Our target was an acyl carrier protein from Bacteroidota, a small protein that carries growing fatty acid chains. The site was a mostly helical surface, rich in acidic residues, with exposed hydrophobic side chains among them.

Target sequence: MSEIAEKVKAIIIDKLGVEASEVTPEASFTNDLGADSLDTVELIMEFEKEFNVSIPDDQAENIGTVGQAISYLEEHAK

Starting antibody Fv: VH: EVQLVQSGAEVKKPGESLKISCKASGYIPTYKLIGWVRQMPGKGLEWMGIILIGDSATRYSPSFQGQVTISADKSISTAYLQWSSLKASDTAMYYCARLDIRYFAFDYWGQGTLVTVSS VL: DIQMTQSPSSLSASVGDRVTITCQASQDIGYDLNWYQQKPGKAPKLLIYDASTLYTGVPSRFSGSGSGTDFTLTISSLQPEDIATYYCQQGYVKLRFTFGQGTKVEIK

Backbone model:
């Protein structure tokens, strides 16, 4: 698991209060991990801060799963 | 360009209900996050809470939890702040402001709604 | 909640003076500190975000610095139109915001 993936998973566990085993690449923030829309906004903000990236609103809308978040950050945080 | 237009000034008596509004227009961002801020006469700014207009998800400041209701009407891009029973201590200026996630800051503010509650 | 304490509460300065306003957070907030200007009778306006980044259209005489718990807003050469109350605001904790109590700046 990449360093980015480990950091993303840790943020999700902390912010959503979920178990590590629930945080799979396929897991949906809202459908599987219990996030409401403000939790999702908060996660995007934490990812931008942790990885020193900017995630435009239209790209943030497309980040609905753990795997999508990891993929975006791996592409743009390098 | 984003504009936040608030409803007009209100003069009310203690015990009355009130609902004030904040209409967002202009550029339509993916997230319409509207916060409410109170400013009592001669005092500073106090964050009250925030709402995502699209699905009405809300967060309240602990100081305002249970004291006011924040709501939205997605169809007209409008956020609301309401009291079921006003107190004289609710006399204040109330601002709405947009949270821009690019800046993590309130970058556009409404003009304010003055609420005066007196016997 | 994170408490934000500004100093001084008010100040008077002459046109052209360097003005410094401080803001202290009750805990480490990294760089998650914004500054706002509120002119008399007007809504607040964003000046600085992320402690030191100037918002678009803000004059270059404004600058911000600091991190952690101690932050500074500086006006390098005070102008008459800078009469306002200045507020710091943290956004560190989970869409929970707190403002400092404000610093009123006047021309003497």
């Amino acid at each position: 698991m990449s360093e980015i993936a480990e950091k993303v998973k840790a943020i999700i566990i902390d912010k959503l209060g979920v178990e590590a085993s629930e945080v799979t690449p396929e897991a949906s923030f809202t459908n599987d991990l219990g996030a409401d829309s403000l939790d999702t906004v908060e996660l995007i903000m934490e990812f931008e801060k942790e990885f020193n990236v900017s995630i435009p609103d239209d790209q943030a809308e497309n980040i609905g799963t753990v795997g999508q978040a990891i993929s975006y950050l791996e592409e743009h945080a390098k | 360009e984003v504009q936040l237009v608030q409803s007009g000034a209100e003069v009310k008596k203690p015990g009355e209900s009130l609902k004030i509004s904040c209409k967002a227009s202009g550029y339509i961002p993916t997230y319409k996050l509207i916060g409410w801020v109170r400013q009592m006469p001669g005092k500073g700014l106090e964050w009250m809470g925030i709402i995502l207009i699209g699905d009405s998800a809300t967060r309240y400041s602990p100081s305002f939890q249970g004291q006011v209701t924040i709501s939205a009407d997605k169809s007209i891009s409008t956020a609301y702040l309401q009291w079921s029973s006003l107190k004289a201590s609710d006399t204040a200026m109330y601002y709405c402001a947009r949270l821009d996630i690019r800046y993590f800051a309130f970058d556009y503010w409404g003009q304010g709604t003055l609420v005066t509650v007196s016997s | 909640d994170i408490q934000m304490t500004q100093s001084p509460s008010s100040l008077s300065a002459s046109v052209g003076d360097r003005v410094t306003i401080t803001c202290q957070a009750s805990q480490d907030i990294g760089y998650d500190l914004n500054w706002y200007q509120q002119k008399p009778g007007k809504a607040p306006k964003l000046l600085i975000y992320d402690a030191s980044t100037l918002y678009t259209g803000v004059p270059s005489r404004f600058s911000g610095s600091g991190s952690g718990t101690d932050f500074t807003l500086t006006i390098s050469s005070l102008q008459p139109e800078d009469i306002a109350t200045y507020y710091c605001q943290q956004g560190y904790v989970k869409l929970r915001f707190t403002f400092g109590q404000g610093t009123k700046v006047e021309i003497k």

Numbering runs sequentially along each chain, and residues without a heavy-chain or light-chain label belong to the target. Each design was compared with the parent sequence, meaning the best one so far. All structures and effects here were computed, not measured, and real binding may differ.

## Design 1

We begin with light-chain D32E and L95D. The aspartate had formed a salt bridge with K49, and the leucine had rested against L38. The pair underperformed in silico, and no reliable pose emerged. Placing a carboxylate beside hydrophobic L38 was a plausible cause, though either edit could have been responsible.

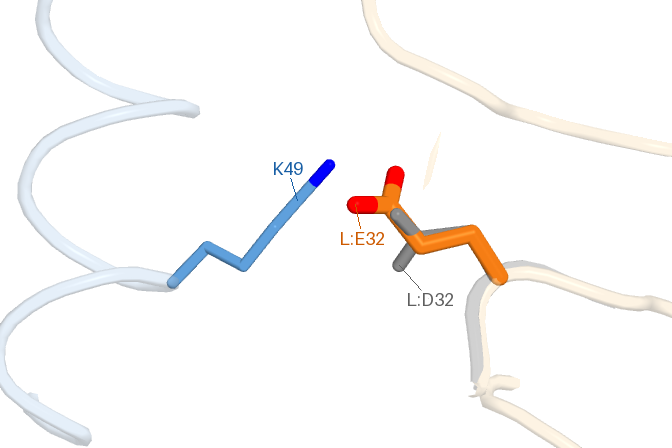
Light-chain D32E overlaid on the parent pose near K49, with old side chains gray, new ones orange and target residues blue throughout the close-ups. Each close-up shows one of several predicted models, with close polar atoms joined by dashes; only those that persist from model to model count as bonds in the text.

## Design 2

Light-chain L95F changed the same L38 contact, this time alone. The predicted effect was positive. Phenylalanine kept L38 and also reached V41, suggesting that a larger nonpolar side chain covered this patch more fully. This became the parent sequence.

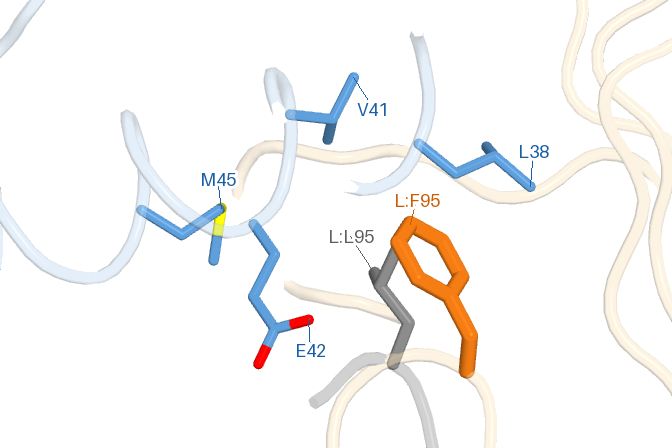
Light-chain L95F with target L38, V41, E42 and M45.

## Design 3

Heavy-chain L52V and A57G came together in CDR-H2, where the leucine had grazed S37 and L38 and the alanine had packed against L38. This design was predicted to bind far worse. It gave no trustworthy pose. Both edits removed carbon near L38, and glycine may also have loosened the loop.

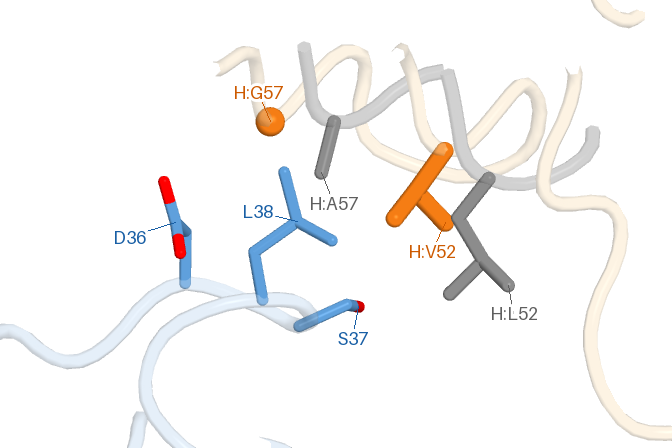
Heavy-chain L52V and A57G with target D36, S37 and L38.

## Design 4

Heavy-chain A57S was paired with light-chain F95R, replacing an alanine against L38 and a phenylalanine against L38 and V41. By the score, the result was inferior. The pose shifted, with serine hydrogen-bonding to S37 and arginine forming a salt bridge with D39. Apparently these polar contacts did not repay the lost hydrophobic packing.

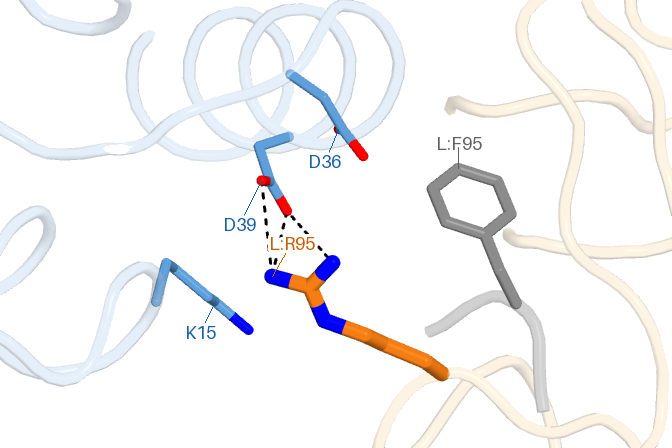
Light-chain F95R with target K15, D36 and D39, the old binder overlaid on the new pose.

## Design 5

Heavy-chain R102H and light-chain Y31T replaced residues with no consistent target contact. Together they outperformed the parent sequence in silico and were carried forward. Histidine hydrogen-bonded to E48 and D57, while threonine only brushed K49. The histidine's bonds offered the likelier explanation, although the edits were not separated.

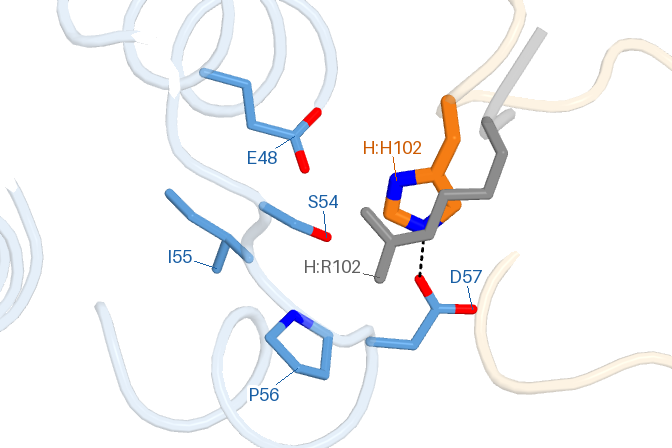
Heavy-chain R102H with target E48, S54, I55, P56 and D57.

## Design 6

Heavy-chain D55P replaced an aspartate that hydrogen-bonded to S37. The edit was predicted to be tolerated, with no clear gain, so the parent sequence stayed. Proline and heavy-chain L52 both settled against S37, perhaps making up for the missing bond.

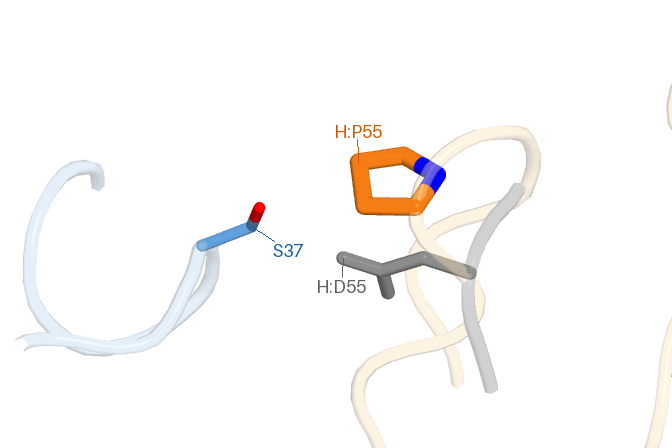
Heavy-chain D55P with target S37.

## Design 7

Heavy-chain D55Y and light-chain F95I altered the S37 hydrogen bond and the ring lying on L38. The predicted effect was negative. Tyrosine leaned on S37, and isoleucine touched L38 and E42. Contacts also appeared elsewhere, so the loss had no obvious structural explanation.

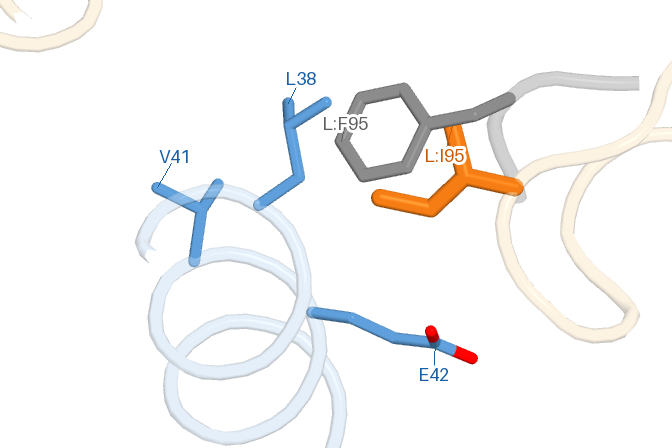
Light-chain F95I with target L38, V41 and E42.

## Design 8

Next came heavy-chain H102K and light-chain K94R. The histidine had bonded to E48 and D57; the lysine had lain against E42 and M45 and formed a salt bridge with E46. Predicted binding was essentially unchanged, and neither edit was kept. The new lysine found no stable partner, while arginine preserved the old contacts but came near positively charged K49. Opposing effects may have cancelled.

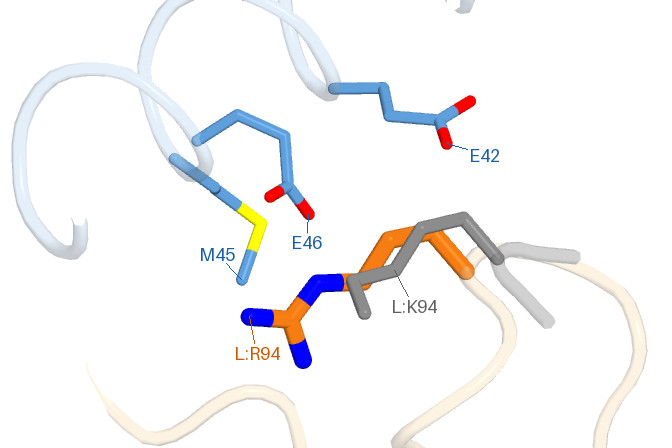
Light-chain K94R with target E42, M45 and E46.

## Design 9

Heavy-chain D55F took the S37 hydrogen-bonding position on its own. It underperformed in silico. The ring packed against S37, as proline had. Since proline was tolerated without the bond, bulk beside this small polar residue was the more plausible problem.

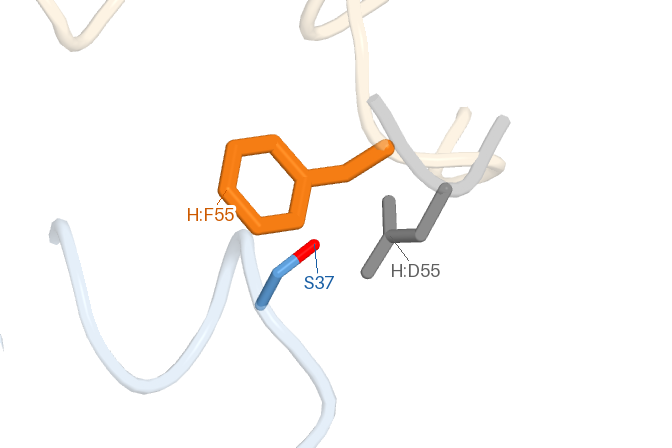
Heavy-chain D55F with target S37.

## Design 10

Heavy-chain H102N exchanged the histidine linking E48 and D57 for a smaller polar residue. This was predicted to be damaging. Asparagine made only glancing contact with E48. The lost bonds probably mattered, though lysine had also lost them without a net penalty when accompanied by light-chain K94R.

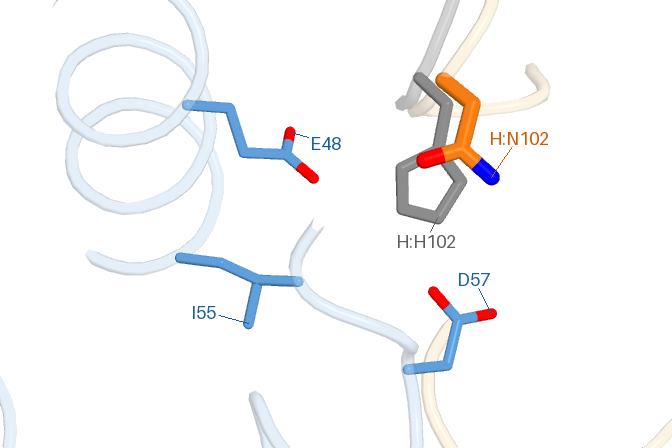
Heavy-chain H102N with target E48, I55 and D57.

## Design 11

Heavy-chain T30M replaced a threonine that touched and hydrogen-bonded to E61. The predicted effect was neutral, and the threonine stayed. Methionine lay against D57 and E61, so packing seemed able to stand in for the bond.

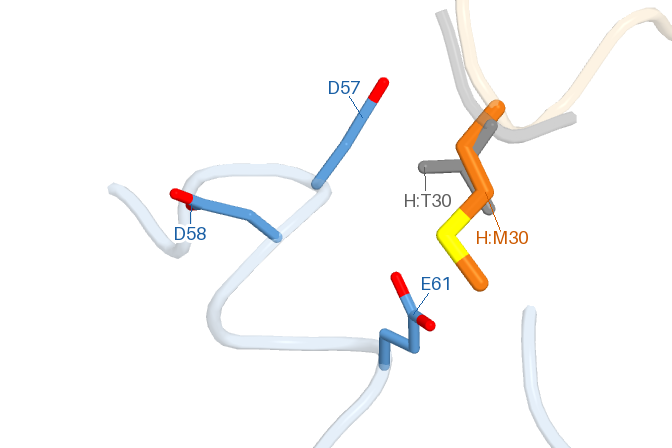
Heavy-chain T30M with target D57, D58 and E61.

## Design 12

Heavy-chain D55E and light-chain F95T revisited the partners of S37 and L38. The design was predicted to bind worse. Glutamate touched S37 without hydrogen-bonding, and threonine left L38, just skimming E42. Either the longer acid or the reduced hydrophobic cover could have been the cost.

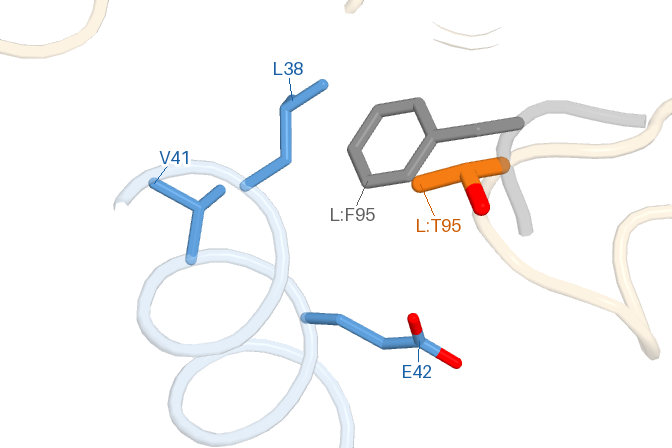
Light-chain F95T with target L38, V41 and E42.

## Design 13

Heavy-chain R59W was combined with light-chain D50I. The arginine had formed salt bridges with D36 and D39 while lying against L38; the aspartate had lightly touched K49. The predicted effect was strongly negative, leaving no dependable pose. Both edits removed a complementary charge, and I suspect the arginine mattered more, though it was never changed alone.

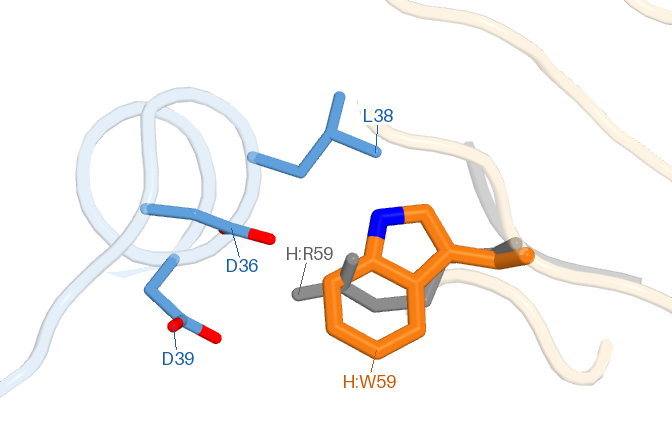
Heavy-chain R59W overlaid on the parent pose, with target D36, L38 and D39.

## Design 14

Heavy-chain A57V joined light-chain K94R, changing the alanine on L38 and the lysine contacting E42, M45 and E46. The combination was superior by the score and became the parent sequence. Valine packed against D36 as well as L38; arginine retained the lysine's contacts, again near K49. Fuller packing may have helped, but neither edit was isolated.

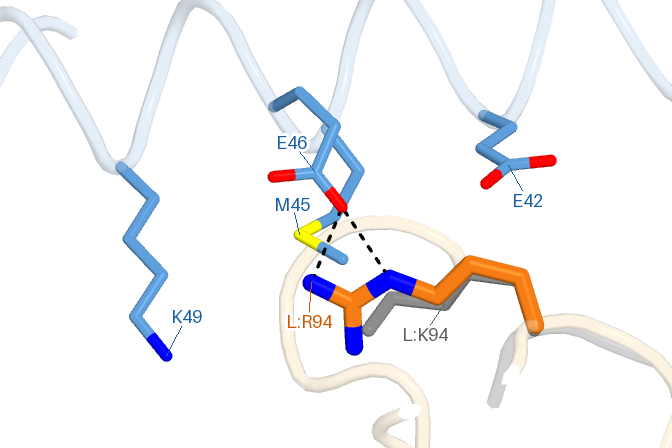
Light-chain K94R with target E42, M45, E46 and K49.

## Design 15

Heavy-chain P29G and F104I replaced a proline at the fringe of D57 and a phenylalanine resting on M45. The pair was predicted to be advantageous and was kept. Both new residues made much the same contacts, but heavy-chain neighbors gained some: T30 hydrogen-bonded to E61, Y31 reached A60, and I101 met M45. The edits may have let the loops seat more closely.

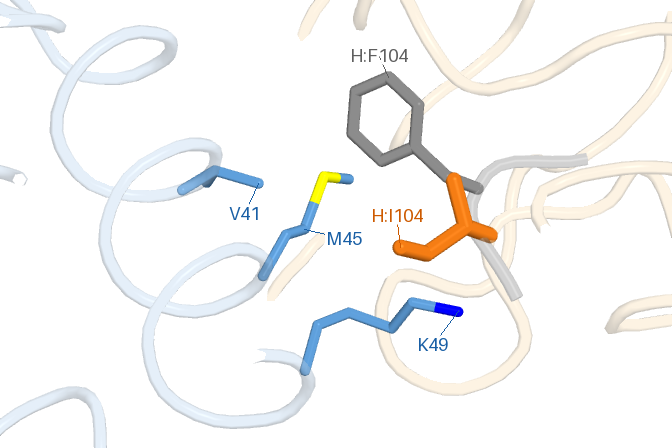
Heavy-chain F104I with target V41, M45 and K49.

## What this target wants

That design was the best overall, predicted to bind far better than the start. It carried heavy-chain P29G, A57V, R102H and F104I, with light-chain Y31T, K94R and L95F.

Final sequence: VH: EVQLVQSGAEVKKPGESLKISCKASGYIGTYKLIGWVRQMPGKGLEWMGIILIGDSVTRYSPSFQGQVTISADKSISTAYLQWSSLKASDTAMYYCARLDIHYIAFDYWGQGTLVTVSS VL: DIQMTQSPSSLSASVGDRVTITCQASQDIGTDLNWYQQKPGKAPKLLIYDASTLYTGVPSRFSGSGSGTDFTLTISSLQPEDIATYYCQQGYVRFRFTFGQGTKVEIK

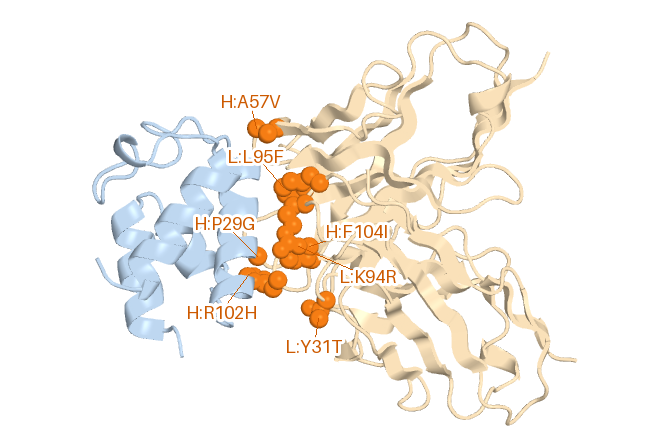
The final complex, with the target pale blue, the binder pale orange and side chains changed from the start as orange spheres.

The predictions favored nonpolar cover over L38, V41 and M45, supplied by phenylalanine at light-chain 95 and by heavy-chain Y31, V57, I101 and I104. Around that patch, they favored complementary polar groups: heavy-chain R59 for D36 and D39, heavy-chain H102 for E48 and D57, a basic residue at light-chain 94 for E46, and light-chain D32 and D50 for K49. Heavy-chain 30 accepted threonine or methionine, while heavy-chain 55 did best with compact aspartate or proline.

The predictions argued against an aromatic ring at heavy-chain 55 and asparagine at heavy-chain 102. On the less certain evidence of paired edits, they also discouraged polar residues at light-chain 95, trimming the side chains around L38, and giving up the arginine that faced D36 and D39.